# Reading a minibinder's interface with an F420-dependent oxidoreductase

The starting design is a 63-residue minibinder that lays its second helix across its target, a PPOX class F420-dependent oxidoreductase from Chloroflexota.

Target sequence: MTLKQFEKQQYLNIETFRKNGQGVKTPVWFVQDGETLHVWTQAGSGKAKRIRNNSKVRVTPSTASGEPTGEWLDAQASTDESPASIKHVETLMKRKYKTMFYIFGMLGRLRGGAKYTDIKIKL

Starting binder sequence: SKEEKKIAKLIILTTILAEVADLYVASLAKKAKGGDDETDEDIEDYAEMMIQLIAAIAKTANQ

The two are predicted to dock like this:
Amino acid sequence: MTLKQFEKQQYLNIETFRKNGQGVKTPVWFVQDGETLHVWTQAGSGKAKRIRNNSKVRVTPSTASGEPTGEWLDAQASTDESPASIKHVETLMKRKYKTMFYIFGMLGRLRGGAKYTDIKIKL
Amino acid sequence: SKEEKKIAKLIILTTILAEVADLYVASLAKKAKGGDDETDEDIEDYAEMMIQLIAAIAKTANQ
Repeated sequence: MTLKQFEKQQYLNIETFRKNGQGVKTPVWFVQDGETLHVWTQAGSGKAKRIRNNSKVRVTPSTASGEPTGEWLDAQASTDESPASIKHVETLMKRKYKTMFYIFGMLGRLRGGAKYTDIKIKL
Repeated sequence: SKEEKKIAKLIILTTILAEVADLYVASLAKKAKGGDDETDEDIEDYAEMMIQLIAAIAKTANQ
């Protein structure tokens, strides 16, 4: 039931927490690999920095606008900026999002030569 | 109908895109006035959200 609700979904909404406990909800692209959900994002993004400070997150499958399509679940997340982890998540994202993956990456580089990270989410 | 649902989805997506764009512009303005660590973090989160919303709009429009 928990992982099943992420099957065939294009987005999840991830809630990450500021130091003062405030939750910040950001819809993201994701890909499932076994029991792990992966997000590919800029290492300098708010969600990545908040996860490095606090591994507790909440997730739900969602629309692109963040509207939940399932139940919010507690989870643990971590960042991994190693080249191997980044290459792995990029391979999975290319397969799932195809042309849009390359457009997303190009726009990130135009904004400042983006440095990326893998975010691994365990329910 | 299918067409009514598509139009409703496009309206929702474009409305949310406009809201995120307002937040993005507000964060850029705050950064120009000195900002803080949360300002830079928020800018990157909003930029990624806008790109994802634009992609969703394009996909919906072509269905």

The early turns of that helix are acidic, with Glu38, Asp42, Glu44, Asp45 and Glu48 facing a basic surface formed by the target's Arg18, Lys47, Arg50 and Arg111. Further along, the contacts become largely hydrophobic, as the helix meets target Met100, Phe104 and Leu107 on one side and Ala64 on the other. The binder's first helix adds Ile16, which rests against target Ser65.

All structures and effects described here are computed predictions, and none has been confirmed by experiment. Each variant is built on and compared with the current lead, meaning the best design so far.

## 1. Glu44Arg

If the starting design acquires Glu44Arg, which way does predicted binding move? Sharply downward. Binder Glu44 lies against target Ser45 and forms a salt bridge with target Arg111. With arginine in its place, the binder has no reliably predicted position, probably because an attracting pair has become a pair of like charges.

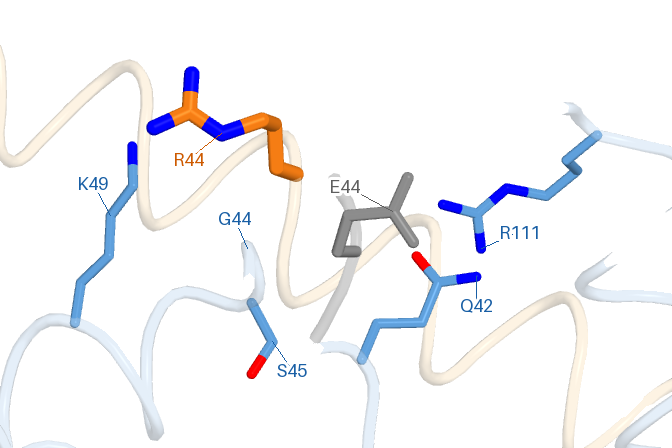
Glu44Arg near target Ser45 and Arg111, with the old side chain in gray, the new one in orange and target residues in blue. The close-ups each come from a single predicted structure, whose polar contacts are dashed; a bond that most other predictions lack is treated as absent in the text.

## 2. Glu38Trp

Does Glu38Trp improve complementarity at the interface? No, modelled binding is much worse. The binder's glutamate both leans on target Arg18 and pairs with its charge, and the variant cannot be placed with confidence. Tryptophan can stack against arginine, but here that seems a poor substitute for a negative charge.

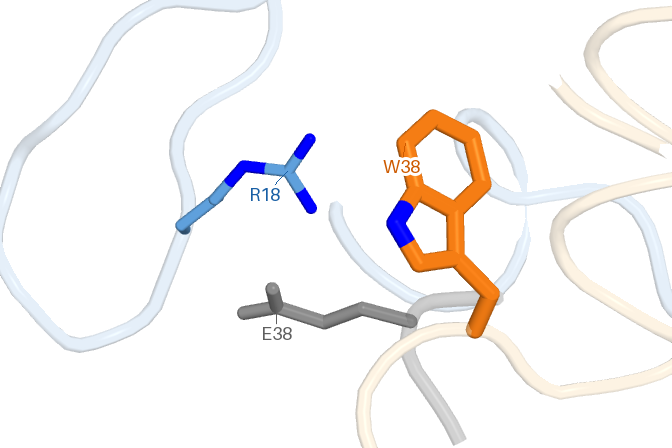
Glu38Trp, superimposed beside target Arg18.

## 3. Ile51Gln

Is Ile51Gln predicted to strengthen or weaken binding? To weaken it. Binder Ile51 sits against target Phe104 and Leu107. Glutamine keeps those neighbours and adds hydrogen bonds to the target's Phe104 backbone and Arg111, while elsewhere binder Glu38 loses its salt bridge to target Arg18 and binder Leu53 leaves target Ala64. The new bonds may not repay those losses and the cost of pressing a polar amide against a greasy surface.

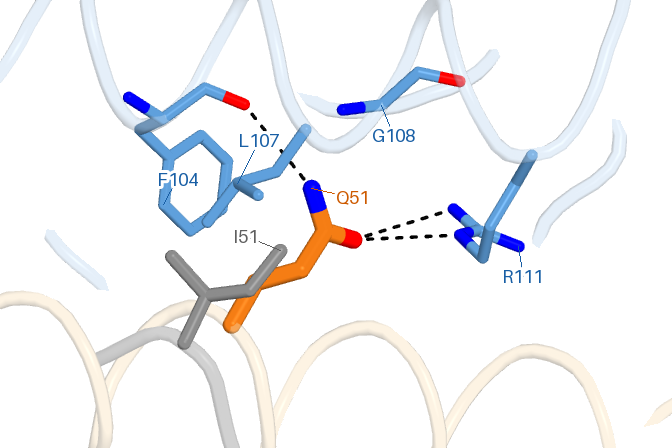
Ile51Gln with target Phe104, Leu107 and Arg111.

## 4. Asp45Asn

Suppose the current lead takes on Asp45Asn: where is binding expected to go? Far down. Binder Asp45 forms salt bridges with target Lys47 and Arg50, hydrogen bonds to the backbone of target Gly46 and Lys47, and nestles against target Thr26. Asparagine is nearly the same shape, yet it yields no dependable complex, which suggests that the charge matters.

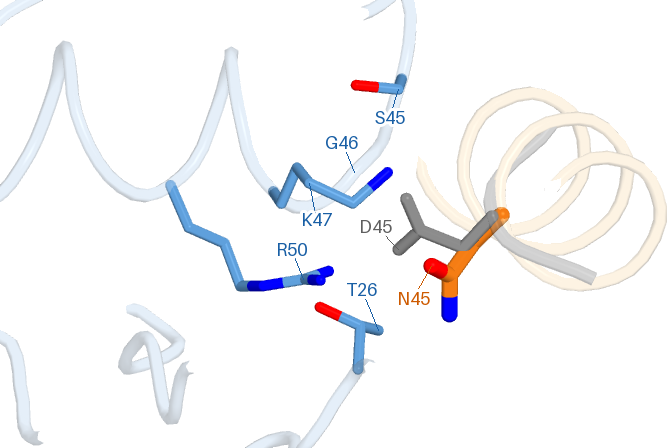
Asp45Asn, superimposed among target Thr26, Gly46, Lys47 and Arg50.

## 5. Leu53Asn

Does Leu53Asn make a better match for the target? No, predicted binding worsens. Binder Leu53 covers Ala64 and Ser65 in a target loop. A shorter, polar side chain would plausibly cover them less well, although the variant's placement is too uncertain to show this.

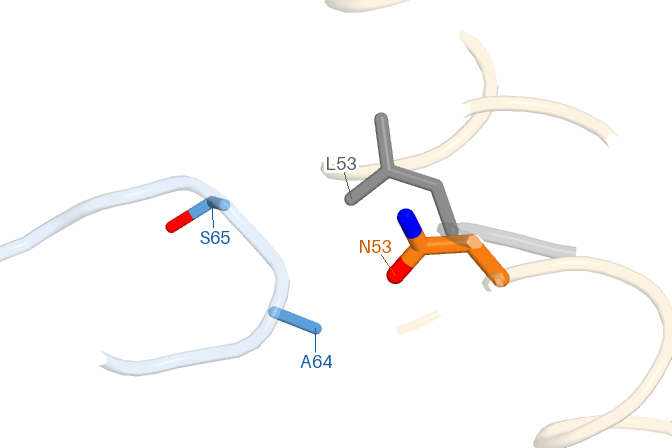
Leu53Asn beside target Ala64 and Ser65.

## 6. Lys59Arg

Should we expect Lys59Arg to strengthen or weaken binding? Neither: the prediction stays about the same. Lysine and arginine both merely graze target Gln10, so this exchange of positive side chains probably has little to act on. The current lead keeps its lysine.

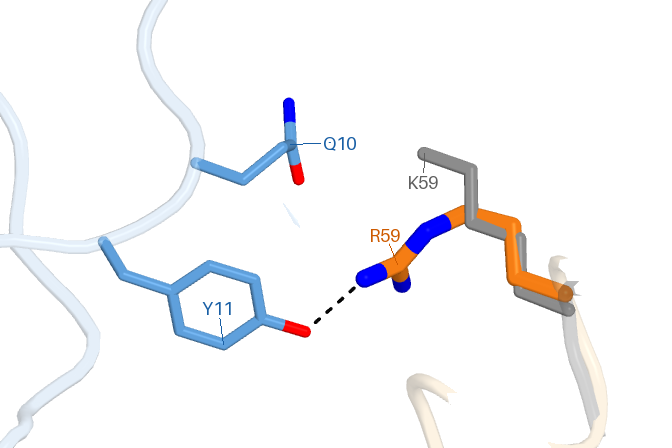
Lys59Arg near target Gln10 and Tyr11.

## 7. Glu48Asp

Which way would binding move with Glu48Asp? Steeply downward, the prediction says. Binder Glu48 hydrogen bonds to the target's Thr41 and Gln42 backbone, forms a salt bridge with its Lys47 and rests on its Phe104. Aspartate keeps the charge but is a methylene shorter, and no trustworthy arrangement emerges. Reach appears to matter here.

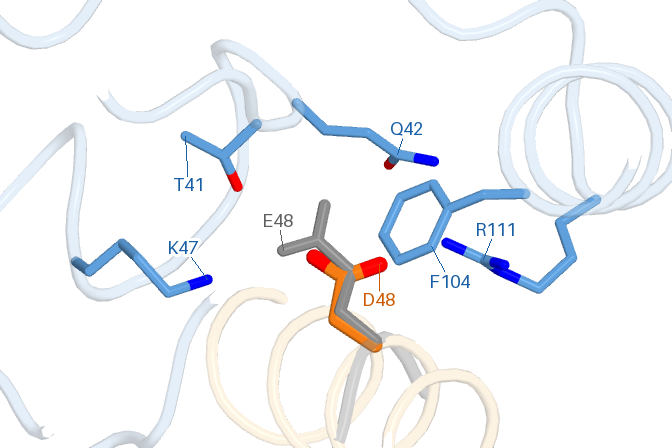
Glu48Asp, superimposed among target Thr41, Gln42, Lys47 and Phe104.

## 8. Glu48Met

Does Glu48Met improve the fit? No, computed binding is far worse. Methionine offers roughly the reach of glutamate, but it cannot pair with target Lys47 or reproduce the hydrogen bonds to target Thr41 and Gln42. The binder's position is again unresolved, so length alone seems insufficient too.

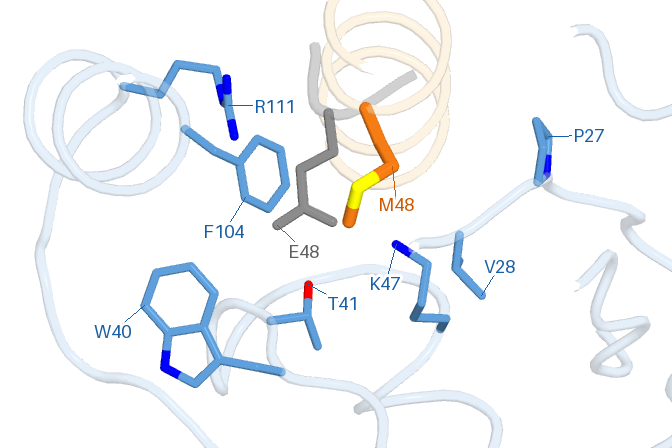
Glu48Met with target Thr41, Lys47 and Phe104.

## 9. Gln52Leu

Is Gln52Leu predicted to tighten or loosen binding? To tighten it, and this variant becomes the current lead. Binder Gln52 hydrogen bonds to the backbone of target Pro27 and Trp29 and lies against target Val28, Trp29 and Phe104. Leucine gives up those bonds and settles among target Tyr11, Val28 and Ala64.

Nearby, binder Ile54 gains contact with target Leu107, while binder Leu53 and Ala55 ease away from target Ala64 and Met100, respectively. A likely reading is that this largely nonpolar spot suits a side chain that sheds water easily.

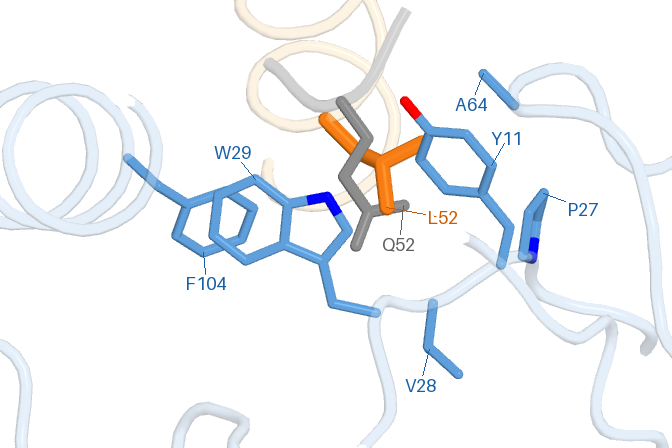
Gln52Leu among target Tyr11, Pro27, Val28, Trp29 and Ala64.

## 10. Ala55Leu

If the current lead now acquires Ala55Leu, where does modelled binding go? Upward. Binder Ala55 hardly reaches target Trp29 and Met100, whereas leucine packs against both and extends to target Ile103 and Phe104, apparently filling a hydrophobic space. Binder Leu53 also regains target Ala64, though binder Ile54 loses target Leu107. The mutation is carried forward with Gln52Leu.

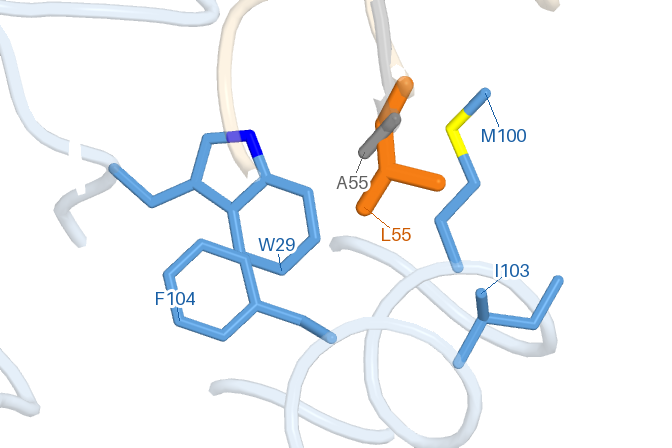
Ala55Leu with target Trp29, Met100, Ile103 and Phe104.

## 11. Asp45Thr

Does Asp45Thr improve complementarity? No, predicted binding falls a long way, and the complex has no convincing geometry. Threonine can hydrogen bond but, like asparagine, cannot replace the salt bridges to target Lys47 and Arg50. Both results point to a need for negative charge.

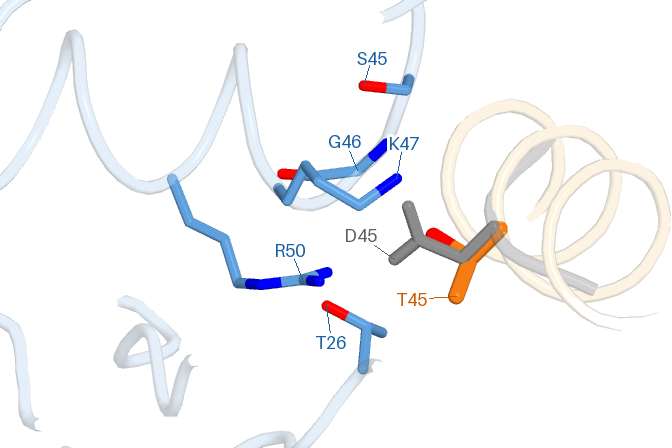
Asp45Thr, superimposed near target Gly46, Lys47 and Arg50.

## 12. Ala56Met

Is Ala56Met expected to strengthen or weaken binding? To weaken it greatly. Binder Ala56 only brushes target Tyr11 and Ala64. Methionine presses on that Ala64, while binder Leu52 and Leu53 both lose touch with it and Leu52 picks up target Trp29 and Phe104. The larger side chain may be crowding out its neighbours, though the contacts do not fully explain so large a drop.

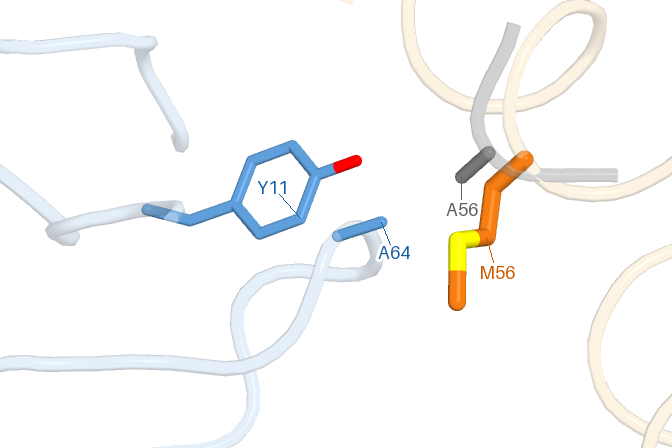
Ala56Met beside target Tyr11 and Ala64.

## 13. Glu48Leu

Were the current lead to take on Glu48Leu, which way would computed binding shift? Strongly downward. The glutamate's polar links to target Thr41, Gln42 and Lys47 disappear, and the binder sits differently, with the leucine against target Leu107. This suggests that those links help set the position of the whole helix.

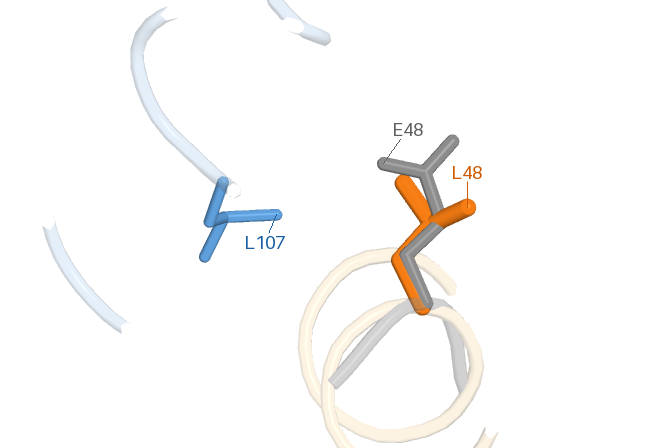
Glu48Leu, superimposed beside target Leu107.

## 14. Glu48Asn

Does Glu48Asn suit the interface better? No, binding is predicted to be much poorer, with no reliable placement of the binder. Asparagine is polar but short and neutral, so it probably cannot span the site formed by target Thr41, Gln42 and Lys47 as glutamate does.

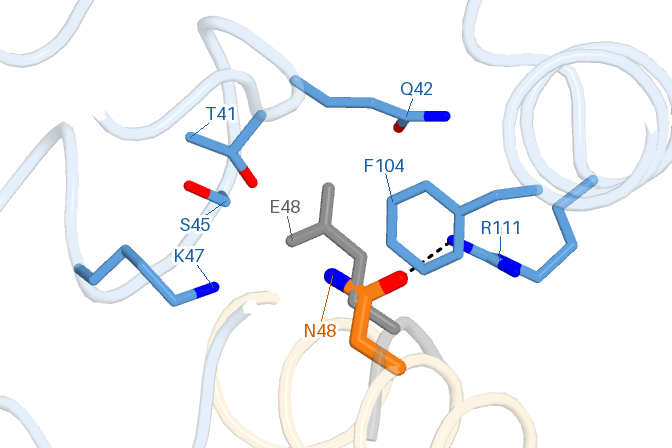
Glu48Asn with target Thr41, Gln42 and Lys47.

## 15. Glu41Gly

Is Glu41Gly predicted to strengthen or weaken binding? To strengthen it. In the current lead, Glu41 forms salt bridges with target Arg18 and Arg50 and lies against target Gly46. Glycine keeps only the hydrogen bond between its own backbone and that of Gly46.

Meanwhile, binder Asp37 engages target Lys49 through packing, a salt bridge and a backbone hydrogen bond. Removing the side chain may let this end of the helix settle more favorably, despite glycine's usual cost to helix stability. The mutation joins Gln52Leu and Ala55Leu in the current lead.

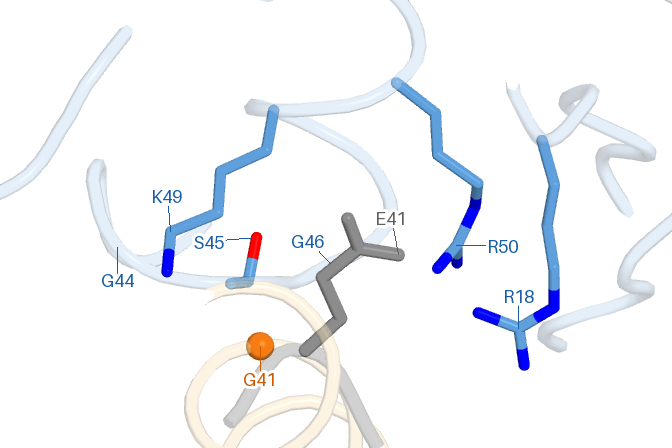
Glu41Gly near target Arg18, Gly46, Lys49 and Arg50.

## 16. Asp40Lys

Where would Asp40Lys take predicted binding? Probably nowhere, as it stays about level. Either side chain makes only glancing contact with target Gly44 and Lys49, which may be why even a charge reversal is tolerated. The mutation is not carried forward.

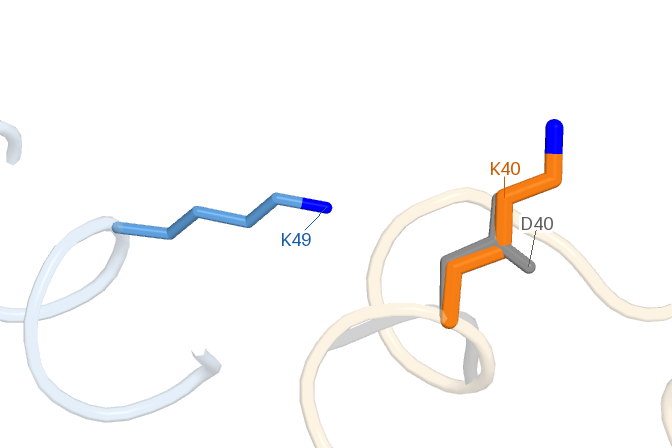
Asp40Lys beside target Lys49.

## 17. Glu48Trp

Does Glu48Trp complement the target better? No, modelled binding worsens severely. Tryptophan lies against target Trp40, Thr41, Gln42, Phe104 and Tyr116, but the glutamate's hydrogen bonds and its salt bridge to target Lys47 are gone. Broad packing apparently cannot make up for leaving those polar partners unmatched.

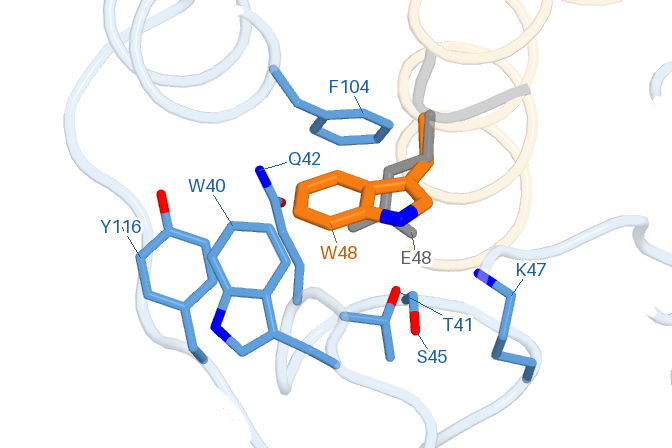
Glu48Trp among target Trp40, Thr41, Gln42, Lys47, Phe104 and Tyr116.

## 18. Gly41Asp

Is Gly41Asp expected to make binding stronger or weaker? Weaker. Aspartate keeps the backbone hydrogen bond to target Gly46, leans on that residue and forms its own salt bridge with target Lys49. Binder Asp37, however, loses its whole hold on that lysine. The new acid seems to compete for a partner that was better engaged already.

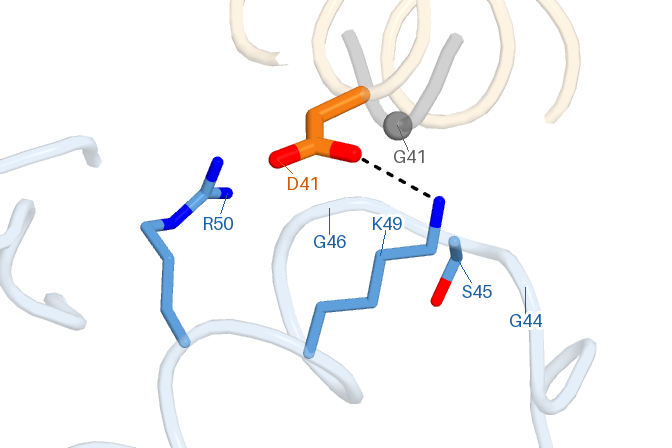
Gly41Asp with target Gly46 and Lys49.

## 19. Leu55Gln

If the current lead acquires Leu55Gln, which way does predicted binding go? Downward. Glutamine stays against target Trp29 and Met100 and adds a hydrogen bond to target Tyr11, but it gives up target Ile103 and Phe104. Binder Leu52 gains target Trp29, while binder Glu44 and Glu48 lose packing against target Gly44 and Gln42, respectively. As at binder position 51, hydrogen bonding seems a poor trade for a hydrophobic side chain.

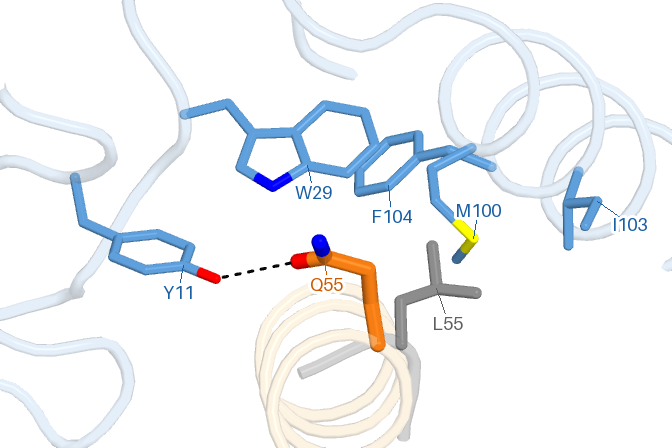
Leu55Gln among target Tyr11, Trp29, Met100, Ile103 and Phe104.

## What this target wants from a binder

The best design overall carries Glu41Gly, Gln52Leu and Ala55Leu. It is predicted to bind far better than the start, and its interface is modelled with confidence.

Final binder sequence: SKEEKKIAKLIILTTILAEVADLYVASLAKKAKGGDDETDGDIEDYAEMMILLILAIAKTANQ

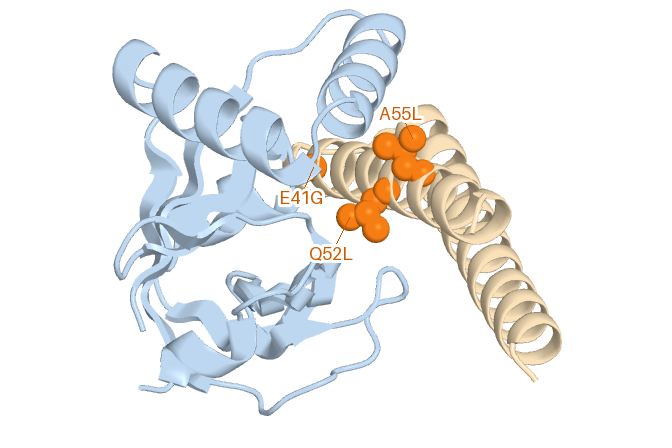
The final complex, with the target in pale blue, the binder in pale orange and the positions that differ from the start as orange spheres.

The predictions favor a helix with an acidic stretch followed by a hydrophobic one. In the acidic stretch, binder Glu48 appears to need both its charge and its length to meet target Thr41, Gln42 and Lys47, since every replacement tried fares far worse. Binder Asp45 is favored over neutral side chains of similar size beside target Lys47 and Arg50. Binder Glu38 and Glu44 are best left acidic, opposite target Arg18 and Arg111. At binder position 41, glycine does better than either acid, possibly because it lets binder Asp37 engage target Lys49.

In the hydrophobic stretch, the predictions favor branched, nonpolar side chains at binder positions 51, 52, 53 and 55. Ile51 and Leu55 cover the patch around target Phe104, while Leu52 and Leu53 meet the surface around target Ala64. Binder position 56 does much better as alanine than as methionine, and the peripheral positions 40 and 59 are indifferent to the swaps tried.

The changes to avoid, on these predictions, are neutralizing or reversing the anchoring acids, shortening binder Glu48, adding bulk at binder position 56, and putting polar amides on the hydrophobic face, even where they would make new hydrogen bonds.